# A minibinder against a glutathione S-transferase domain

The target is a glutathione S-transferase domain protein from Alphaproteobacteria, and the binder has 93 residues. Every structure and outcome here comes from a structural model: plausible, but computed and never measured.

Target: MITLYGVLRSRAARNVWLAKELGLSFTRVPVIQAYRLPDPLAADAPLNTASPAFRAINPNGRIPALVDGDLTLCESFAINLYLARKHGGPLAPADLREDGLMTMWSLWAVTECEPHGLAILLHSGGERSESDRRTVATAIETLRPAFAVLEAALRKAGGFLVGGRFTVADINVAEVLRYAQPATAFLAEHPAIGAWLNACQARPAFREMMAERSTEPA

Starting design: GASLNVRMTRAVYEVIKKAWAEAEKNLKKKGSDDEEALAKDFFRALDEKLKEKGLEEEFSFSLSKASGMSALDKLKALQQVFKKHEREIMRDI

Folding the sequences together gives this model.
């Protein structure tokens, strides 16, 4: 029995997307981020990342976490790579070479892209100060070399990152690139990234996951 | 320094950004670069926006031994907490 801990309005959405692509049965236990609650340790607080019961599962106090028998995993991309490898099929690496590439792209997205994509996401909404605009501009310039690498890789591969097909690597990288989507002009400079991200997000499993996510309370 | 005690939800984080943008815009309209005036207008705007959205209970900001601190000093202290909270949001978004 696989249990995934986390609300859909979190990085746990990455794992739910993959699970839907695989047709995987699992139990999901909602765990909300403590920073979204006015008092996460109140007696009537919902289960959250500060709850002692959740910290017994993941001492880091972060979502997602996965339990599969006696195995406990955290890190959303590690969970995705694990699930793909366990279940096999076209989303999984076919051999050690593909496994290395999928791991490489997943780590690359976290280290080269994710903090800067999040800066864009968090500073692009609503009424923006001059500081917000500078933060977004700096994040875009920092991302530019990484976007050039990804654009070239997608052009060479002809659509998807590894193996000429949609795989777990695309899920992991696309979920980081989603943070940068508010930078519409910057994304438009990279047509292969744009087409690839649209193709990933057009998939029924992604749309189902996002529809479920949209019904969750704040 | 003063000891900082701040409680801030994600909703309050977003309101703080809006209050800053309003205060910055107001100061630009006056052609002023008076940082103390900017800080005072920021806290005025923040109080208004928190009331408007019903978020007073989700935000507390106090500085132990803070009696007599200028608005600018209070703003600088809040900015450090804001940056820490932003990093927590990024870690758990």
């Amino acid at each position: 029995m696989i249990t995934l801990y986390g609300v859909l309005r979190s990085r746990a959405a990455r794992n739910v997307w993959l699970a839907k692509e695989l047709g995987l049965s699992f139990t999901r236990v909602p765990v909300i981020q403590a920073y979204r609650l006015p008092d996460p340790l109140a007696a009537d607080a919902p289960l959250n990342t500060a709850s002692p019961a959740f910290r017994a599962i993941n001492p880091n106090g972060r979502i997602p976490a996965l339990v599969d028998g006696d195995l406990t995993l955290c890190e959303s991309f590690a969970i995705n790579l694990y699930l793909a490898r366990k279940h096999g099929g076209p989303l999984a690496p076919a051999d050690l070479r593909e496994d290395g590439l999928m791991t490489m792209w997943s780590l690359w997205a976290v280290t080269e892209c994710e903090p800067h994509g999040l800066a864009i996401l968090l500073h692009s909404g609503g009424e923006r100060s001059e500081s917000d605009r500078r933060t977004v501009a700096t994040a875009i310039e920092t991302l530019r070399p990484a976007f050039a690498v990804l654009e070239a890789a997608l052009r060479k591969a002809g659509g998807f990152l590894v193996g000429g097909r949609f795989t777990v690597a695309d899920i992991n990288v696309a979920e980081v690139l989603r943070y940068a989507q508010p930078a519409t002009a910057f994304l438009a400079e990279h047509p292969a990234i744009g087409a690839w991200l649209n193709a990933c997000q057009a998939r029924p499993a992604f749309r189902e996951m996002m529809a479920e996510r949209s019904t969750e309370p704040a | 320094g003063a000891s900082l005690n701040v409680r801030m939800t994600r909703a309050v984080y977003e309101v703080i950004k809006k209050a800053w943008a309003e205060a910055e815009k107001n100061l630009k309209k006056k052609g002023s670069d008076d940082e103390e005036a900017l800080a005072k207008d920021f806290f005025r705007a923040l109080d208004e926006k928190l009331k408007e959205k019903g978020l007073e209970e989700e935000f507390s900001f106090s500085l132990s031994k803070a009696s007599g601190m200028s608005a600018l000093d209070k703003l600088k202290a809040l900015q450090q907490v804001f940056k820490k909270h932003e990093r927590e949001i990024m870690r758990d978004i």

The binder docks mainly through helices 1 and 3. Helix 1 runs from the target's Tyr35, past Leu122, to Ser129 and Glu130. Helix 3 and the final residue meet the target's Arg11, Tyr35, Arg62 and the helical stretch from Leu118 to His123.

Each candidate is made from the working design, the best so far, and compared with it. Mutated residues always belong to the binder.

## The N-terminal loop and helix 3

Problem: Val6, in the loop before helix 1, has no steady contact with the target. What does Val6→Asp do?

Solution: The candidate ranks better and becomes the working design. Asp6 makes no steady contact either, so the contacts do not explain the gain.

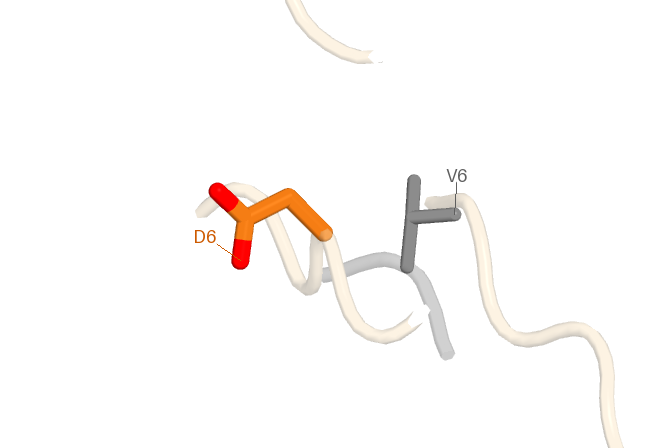
Val6→Asp, with no target residue near enough to draw; close-ups show the old side chain in gray, the new in orange and target residues in blue. These views use one predicted model apiece and draw its polar contacts as dashes; the text follows the consensus of the predictions, so the two can differ.

Problem: Ile89 in helix 3 rests against the target's Tyr35 and Leu122. How does Ile89→Leu fare?

Solution: It is expected to reduce affinity, and Ile89 stays. Leucine keeps Tyr35 but loses Leu122. The two side chains are isomers, so where they branch probably matters here.

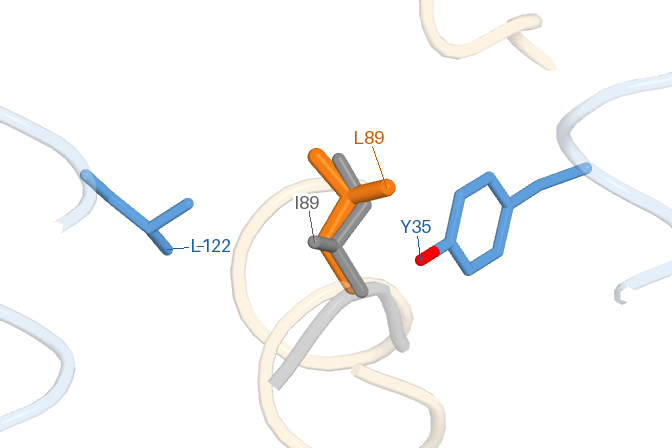
Ile89→Leu beside the target's Tyr35 and Leu122.

Problem: Glu86, also in helix 3, hydrogen-bonds to the target's His123. What follows from Glu86→Ala?

Solution: The candidate ranks far worse and is dropped, with no reliable binding pose. A methyl group cannot accept a hydrogen bond, which suggests that the link to His123 helps position the helix.

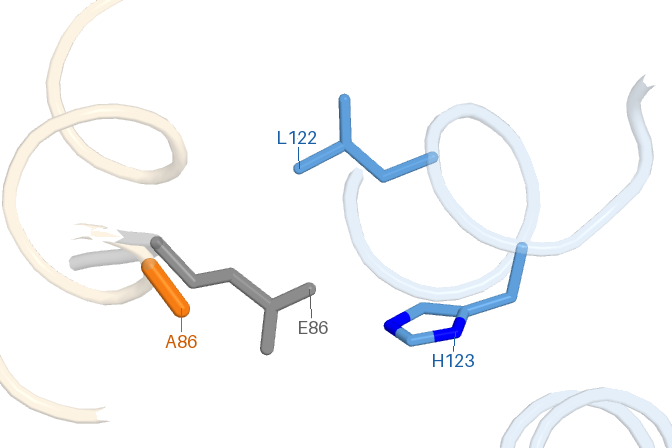
Glu86→Ala, laid onto the earlier pose, with the target's Leu122 and His123.

## Helix 1 and a central loop

Problem: In helix 1, Glu24 lies against the target's Ser129 and Glu130 and hydrogen-bonds to the latter's backbone, while Lys25 forms a salt bridge with the target's Glu127. What about Glu24→Thr/Lys25→His?

Solution: Predicted affinity falls sharply, so both are discarded. The model cannot place this binder with confidence. Threonine is short and histidine mostly uncharged, so both interactions may fail, but their effects cannot be separated.

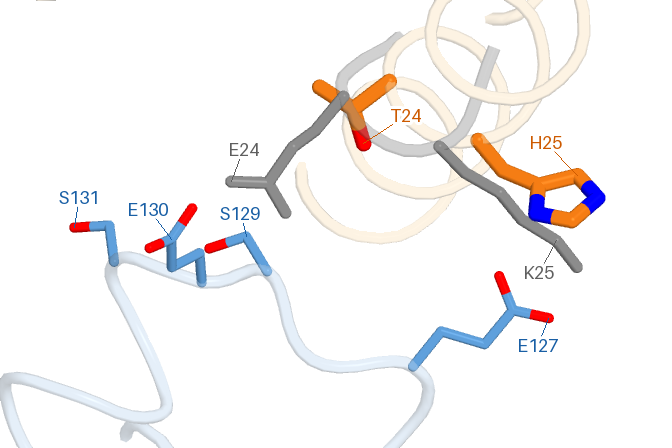
Glu24→Thr/Lys25→His near the target's Glu127, Ser129, Glu130 and Ser131.

Problem: The loop residue Glu58 leans on the target's Pro38. What happens when Glu58→Arg reverses its charge?

Solution: It ranks worse, and glutamate is retained. Arg58 still touches Pro38, so the contacts offer no clear cause.

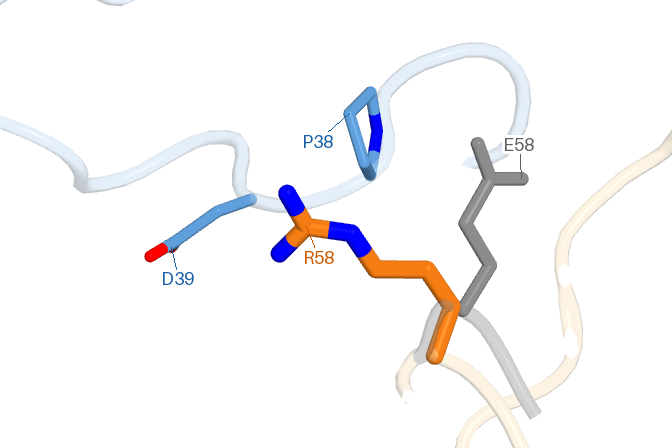
Glu58→Arg with the target's Pro38 and Asp39.

Problem: Lys17 in helix 1 hydrogen-bonds to the backbone of the target's Leu122. How does Lys17→Phe compare?

Solution: This mutation is expected to reduce affinity greatly and is rejected. No dependable pose emerges. Lysine's amine can donate to a backbone carbonyl, whereas a phenyl ring cannot, and its bulk may also crowd the site.

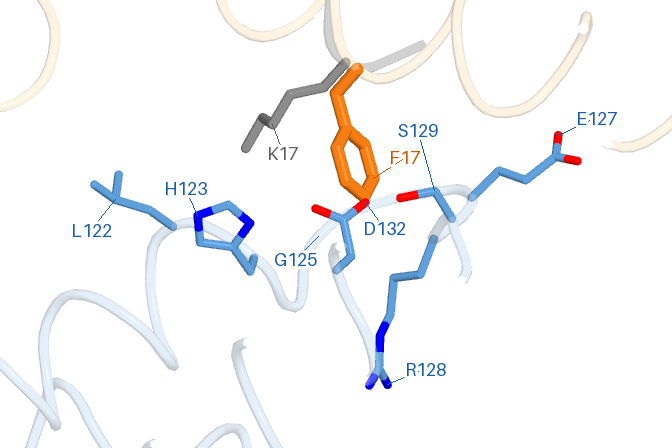
Lys17→Phe, overlaid on the earlier pose, near the target's Leu122, His123 and Glu127 to Ser129.

## The C-terminal end

Problem: Ile93, the last residue, touches the target's Leu118 and forms a backbone-to-backbone hydrogen bond with its Arg11. What does Ile93→Phe bring?

Solution: It is expected to enhance affinity and joins Asp6 in the working design. Phe93 keeps both interactions and also reaches the target's Leu121 and Tyr179, while the binder's Met90 shifts from Ala119 to Pro115. The larger ring probably fills this hydrophobic pocket more fully.

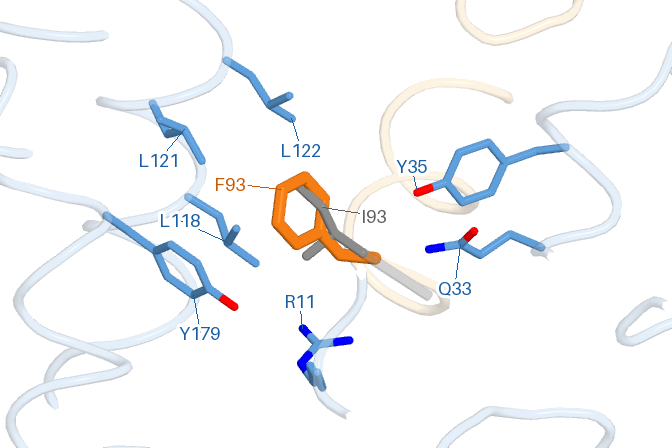
Ile93→Phe among the target's Arg11, Leu118, Leu121 and Tyr179.

Problem: In the working design, Asp92 sits against the target's Tyr35 and forms a salt bridge with its Arg62. What is the effect of Asp92→Val?

Solution: The ranking drops steeply, and Asp92 stays. The docking becomes uncertain, plausibly because valine offers Arg62 neither a charge nor a polar group.

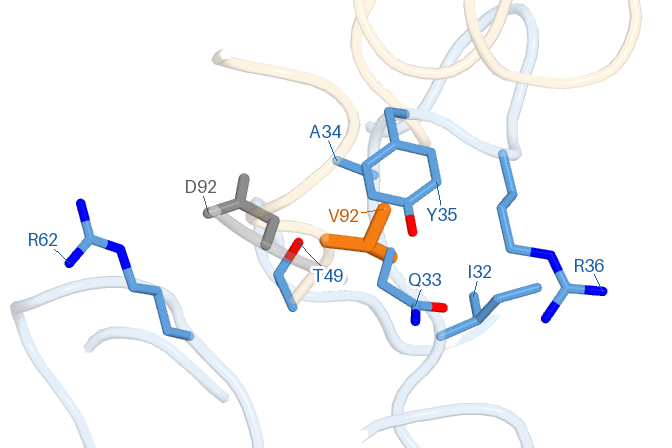
Asp92→Val, placed on the earlier pose, with the target's Gln33, Tyr35 and Arg62.

Problem: Ile89 still spans the target's Tyr35 and Leu122. Where does Ile89→Gln rank?

Solution: It ranks worse and is set aside. Glutamine touches both residues, but its polar amide is probably a poor match for them. Together with the leucine result, this suggests that both shape and hydrophobicity count.

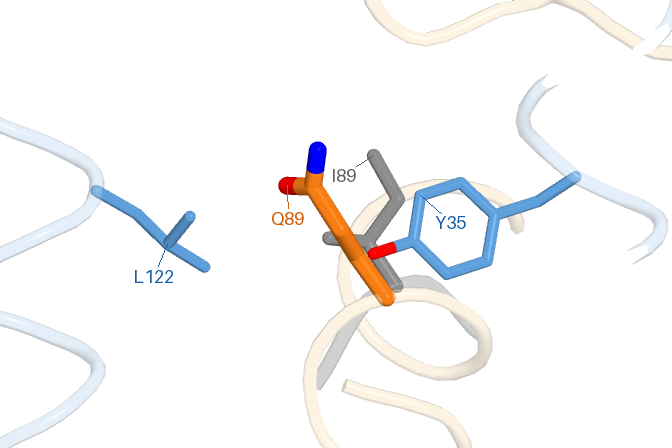
Ile89→Gln with the target's Tyr35 and Leu122.

## Polar positions around the interface

Problem: Glu24 contacts the target's Ser129 and Glu130, bonding to the Glu130 backbone. What does Glu24→Trp do?

Solution: A large loss of affinity is predicted, so glutamate remains. Tryptophan only grazes Glu130, and the hydrogen bond is gone. Like threonine, it probably cannot replace a long, flexible acceptor for a backbone NH.

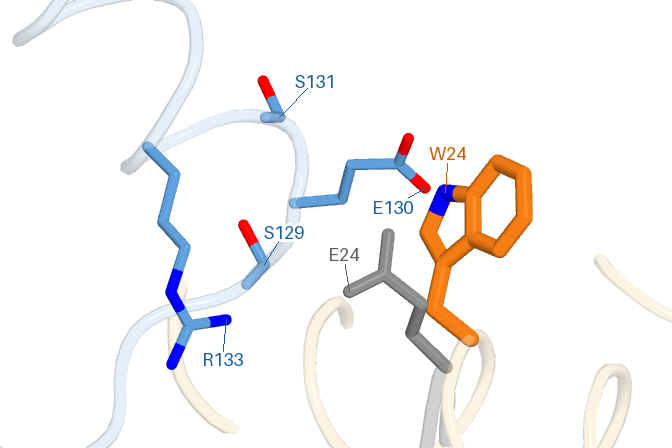
Glu24→Trp near the target's Ser129, Glu130, Ser131 and Arg133.

Problem: Lys25 pairs with the target's Glu127. Arg91 hydrogen-bonds through its backbone to the target's Arg11 and lies against Arg62, despite their shared positive charge. How does Lys25→His/Arg91→Glu fare?

Solution: The candidate ranks far worse and is discarded, lacking a trustworthy pose. Glutamate might seem a natural partner for Arg62, but it is not tested alone. Lys25→His appears in both double mutants so far, making the Glu127 salt bridge a suspect, though an unproven one.

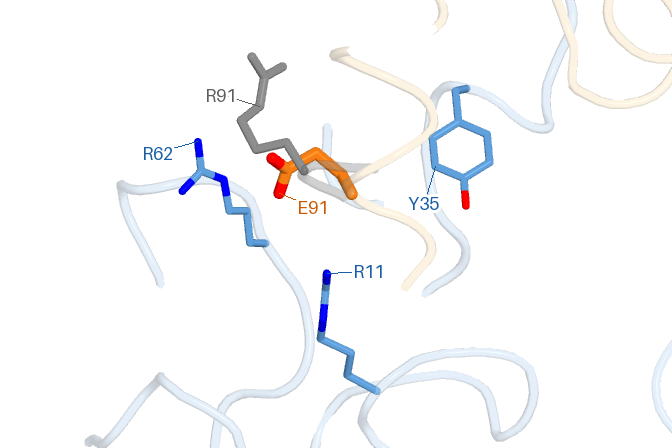
Arg91→Glu, superimposed on the earlier pose, with the target's Arg11, Tyr35 and Arg62.

Problem: Thr9, just before helix 1, brushes the target's Tyr35, Leu37 and Pro38, while the loop residue Glu57 has no steady contact. What comes of Thr9→Ser/Glu57→Ala?

Solution: The pair is expected to reduce affinity, and neither is kept. Ser9 no longer reaches Pro38, and Ala57 gains no steady contact. So small a difference does not establish a cause or single out either mutation.

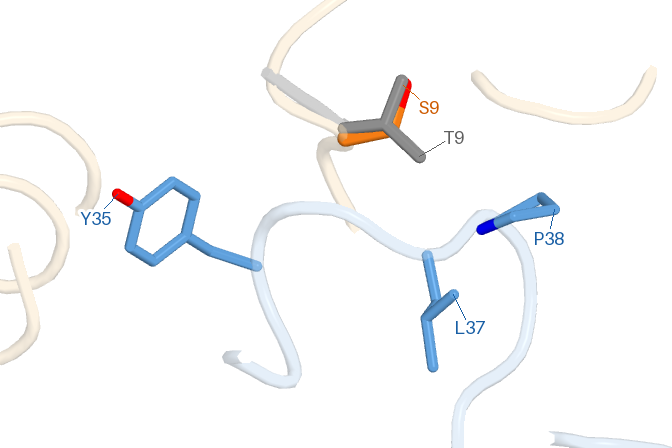
Thr9→Ser with the target's Tyr35, Leu37 and Pro38.

Problem: Asp92 contacts the target's Tyr35 and pairs with its Arg62. What about Asp92→Ser?

Solution: It ranks worse, though by less than valine, and is not adopted. Ser92 keeps Tyr35 and hydrogen-bonds through its backbone to the target's Gln33, but the salt bridge disappears. A small polar group seems more tolerable than a hydrophobic one, with negative charge preferred.

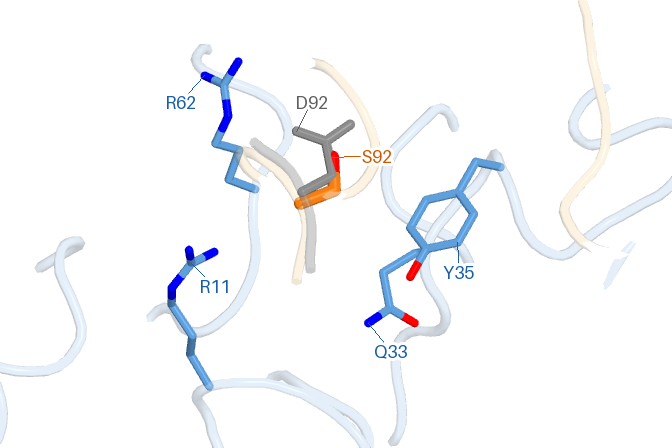
Asp92→Ser with the target's Arg11, Gln33, Tyr35 and Arg62.

## The start of helix 1

Problem: Arg10 rests on the target's Tyr35, and their backbones share a hydrogen bond. What does Arg10→Lys do?

Solution: Predicted affinity is about unchanged, so the working design stands. Lysine preserves both interactions, suggesting that neither needs arginine's guanidinium group.

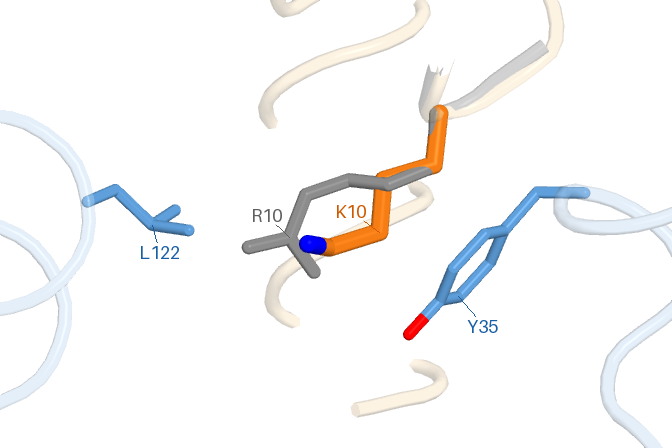
Arg10→Lys beside the target's Tyr35 and Leu122.

Problem: The loop residue Arg7 now has no steady target contact, and Arg10 still holds the target's Tyr35. How does Arg7→His/Arg10→Phe compare?

Solution: This candidate ranks better, and both mutations carry forward. His7 hydrogen-bonds to the backbone of the target's Pro38. Phe10 keeps the Tyr35 interactions and adds packing against Arg36 and Leu122. An aromatic ring may suit that surface, and removing positive charge near Arg36 may help, but neither mutation can be credited alone.

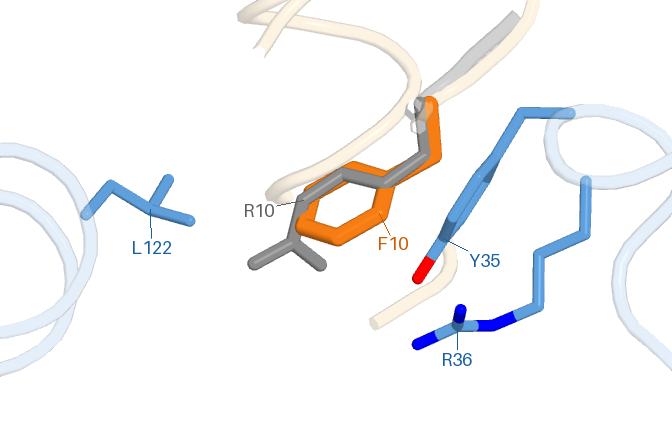
Arg10→Phe with the target's Tyr35, Arg36 and Leu122.

Problem: Tyr13 in helix 1 only skims the target's Leu122 and His123. What follows from Tyr13→Trp?

Solution: The ranking holds about level, and tyrosine stays. Trp13 packs against both residues, but the binder's His7 loses its bond to Pro38. The gain and loss may offset each other.

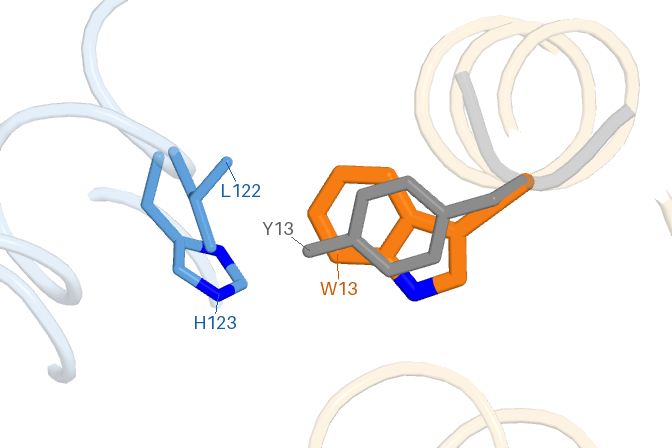
Tyr13→Trp beside the target's Leu122 and His123.

## The whole interface

The best design carries Val6→Asp/Arg7→His/Arg10→Phe/Ile93→Phe. It ranks far better than the start, and its interface is modelled with confidence.

Final design: GASLNDHMTFAVYEVIKKAWAEAEKNLKKKGSDDEEALAKDFFRALDEKLKEKGLEEEFSFSLSKASGMSALDKLKALQQVFKKHEREIMRDF

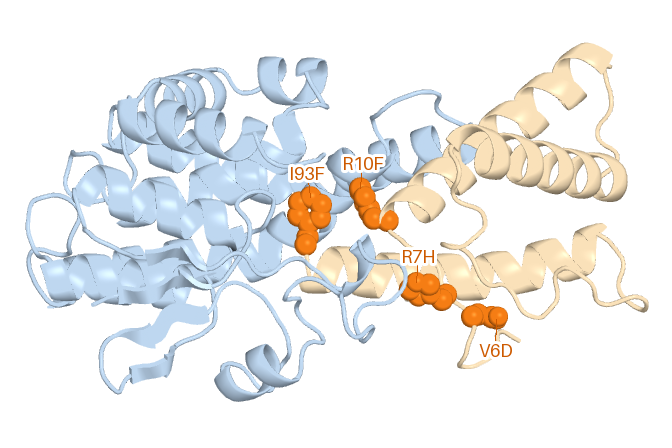
The final complex, with the target in pale blue, the binder in pale orange and side chains that differ from the start as orange spheres.

The predictions favor hydrophobic side chains shaped to their sites: phenylalanine at binder position 93 against the target's Leu118, Leu121 and Tyr179, and isoleucine at 89 against Tyr35 and Leu122. Phe10 covers Tyr35 and Leu122 too, and is favored in combination with His7. Asp6 is also preferred, for reasons the contacts do not reveal.

Around this packing, the predictions favor specific polar partners: binder Lys17 for the target's Leu122 backbone, Glu24 for the Glu130 backbone, Glu86 for His123 and Asp92 for Arg62. The evidence for keeping Lys25 and Arg91 comes only from paired mutations. The main thing to avoid is trading those polar partners for nonpolar or aromatic side chains, which brings large predicted losses. Leucine or glutamine at 89, serine at 92 and arginine at 58 are also disfavored.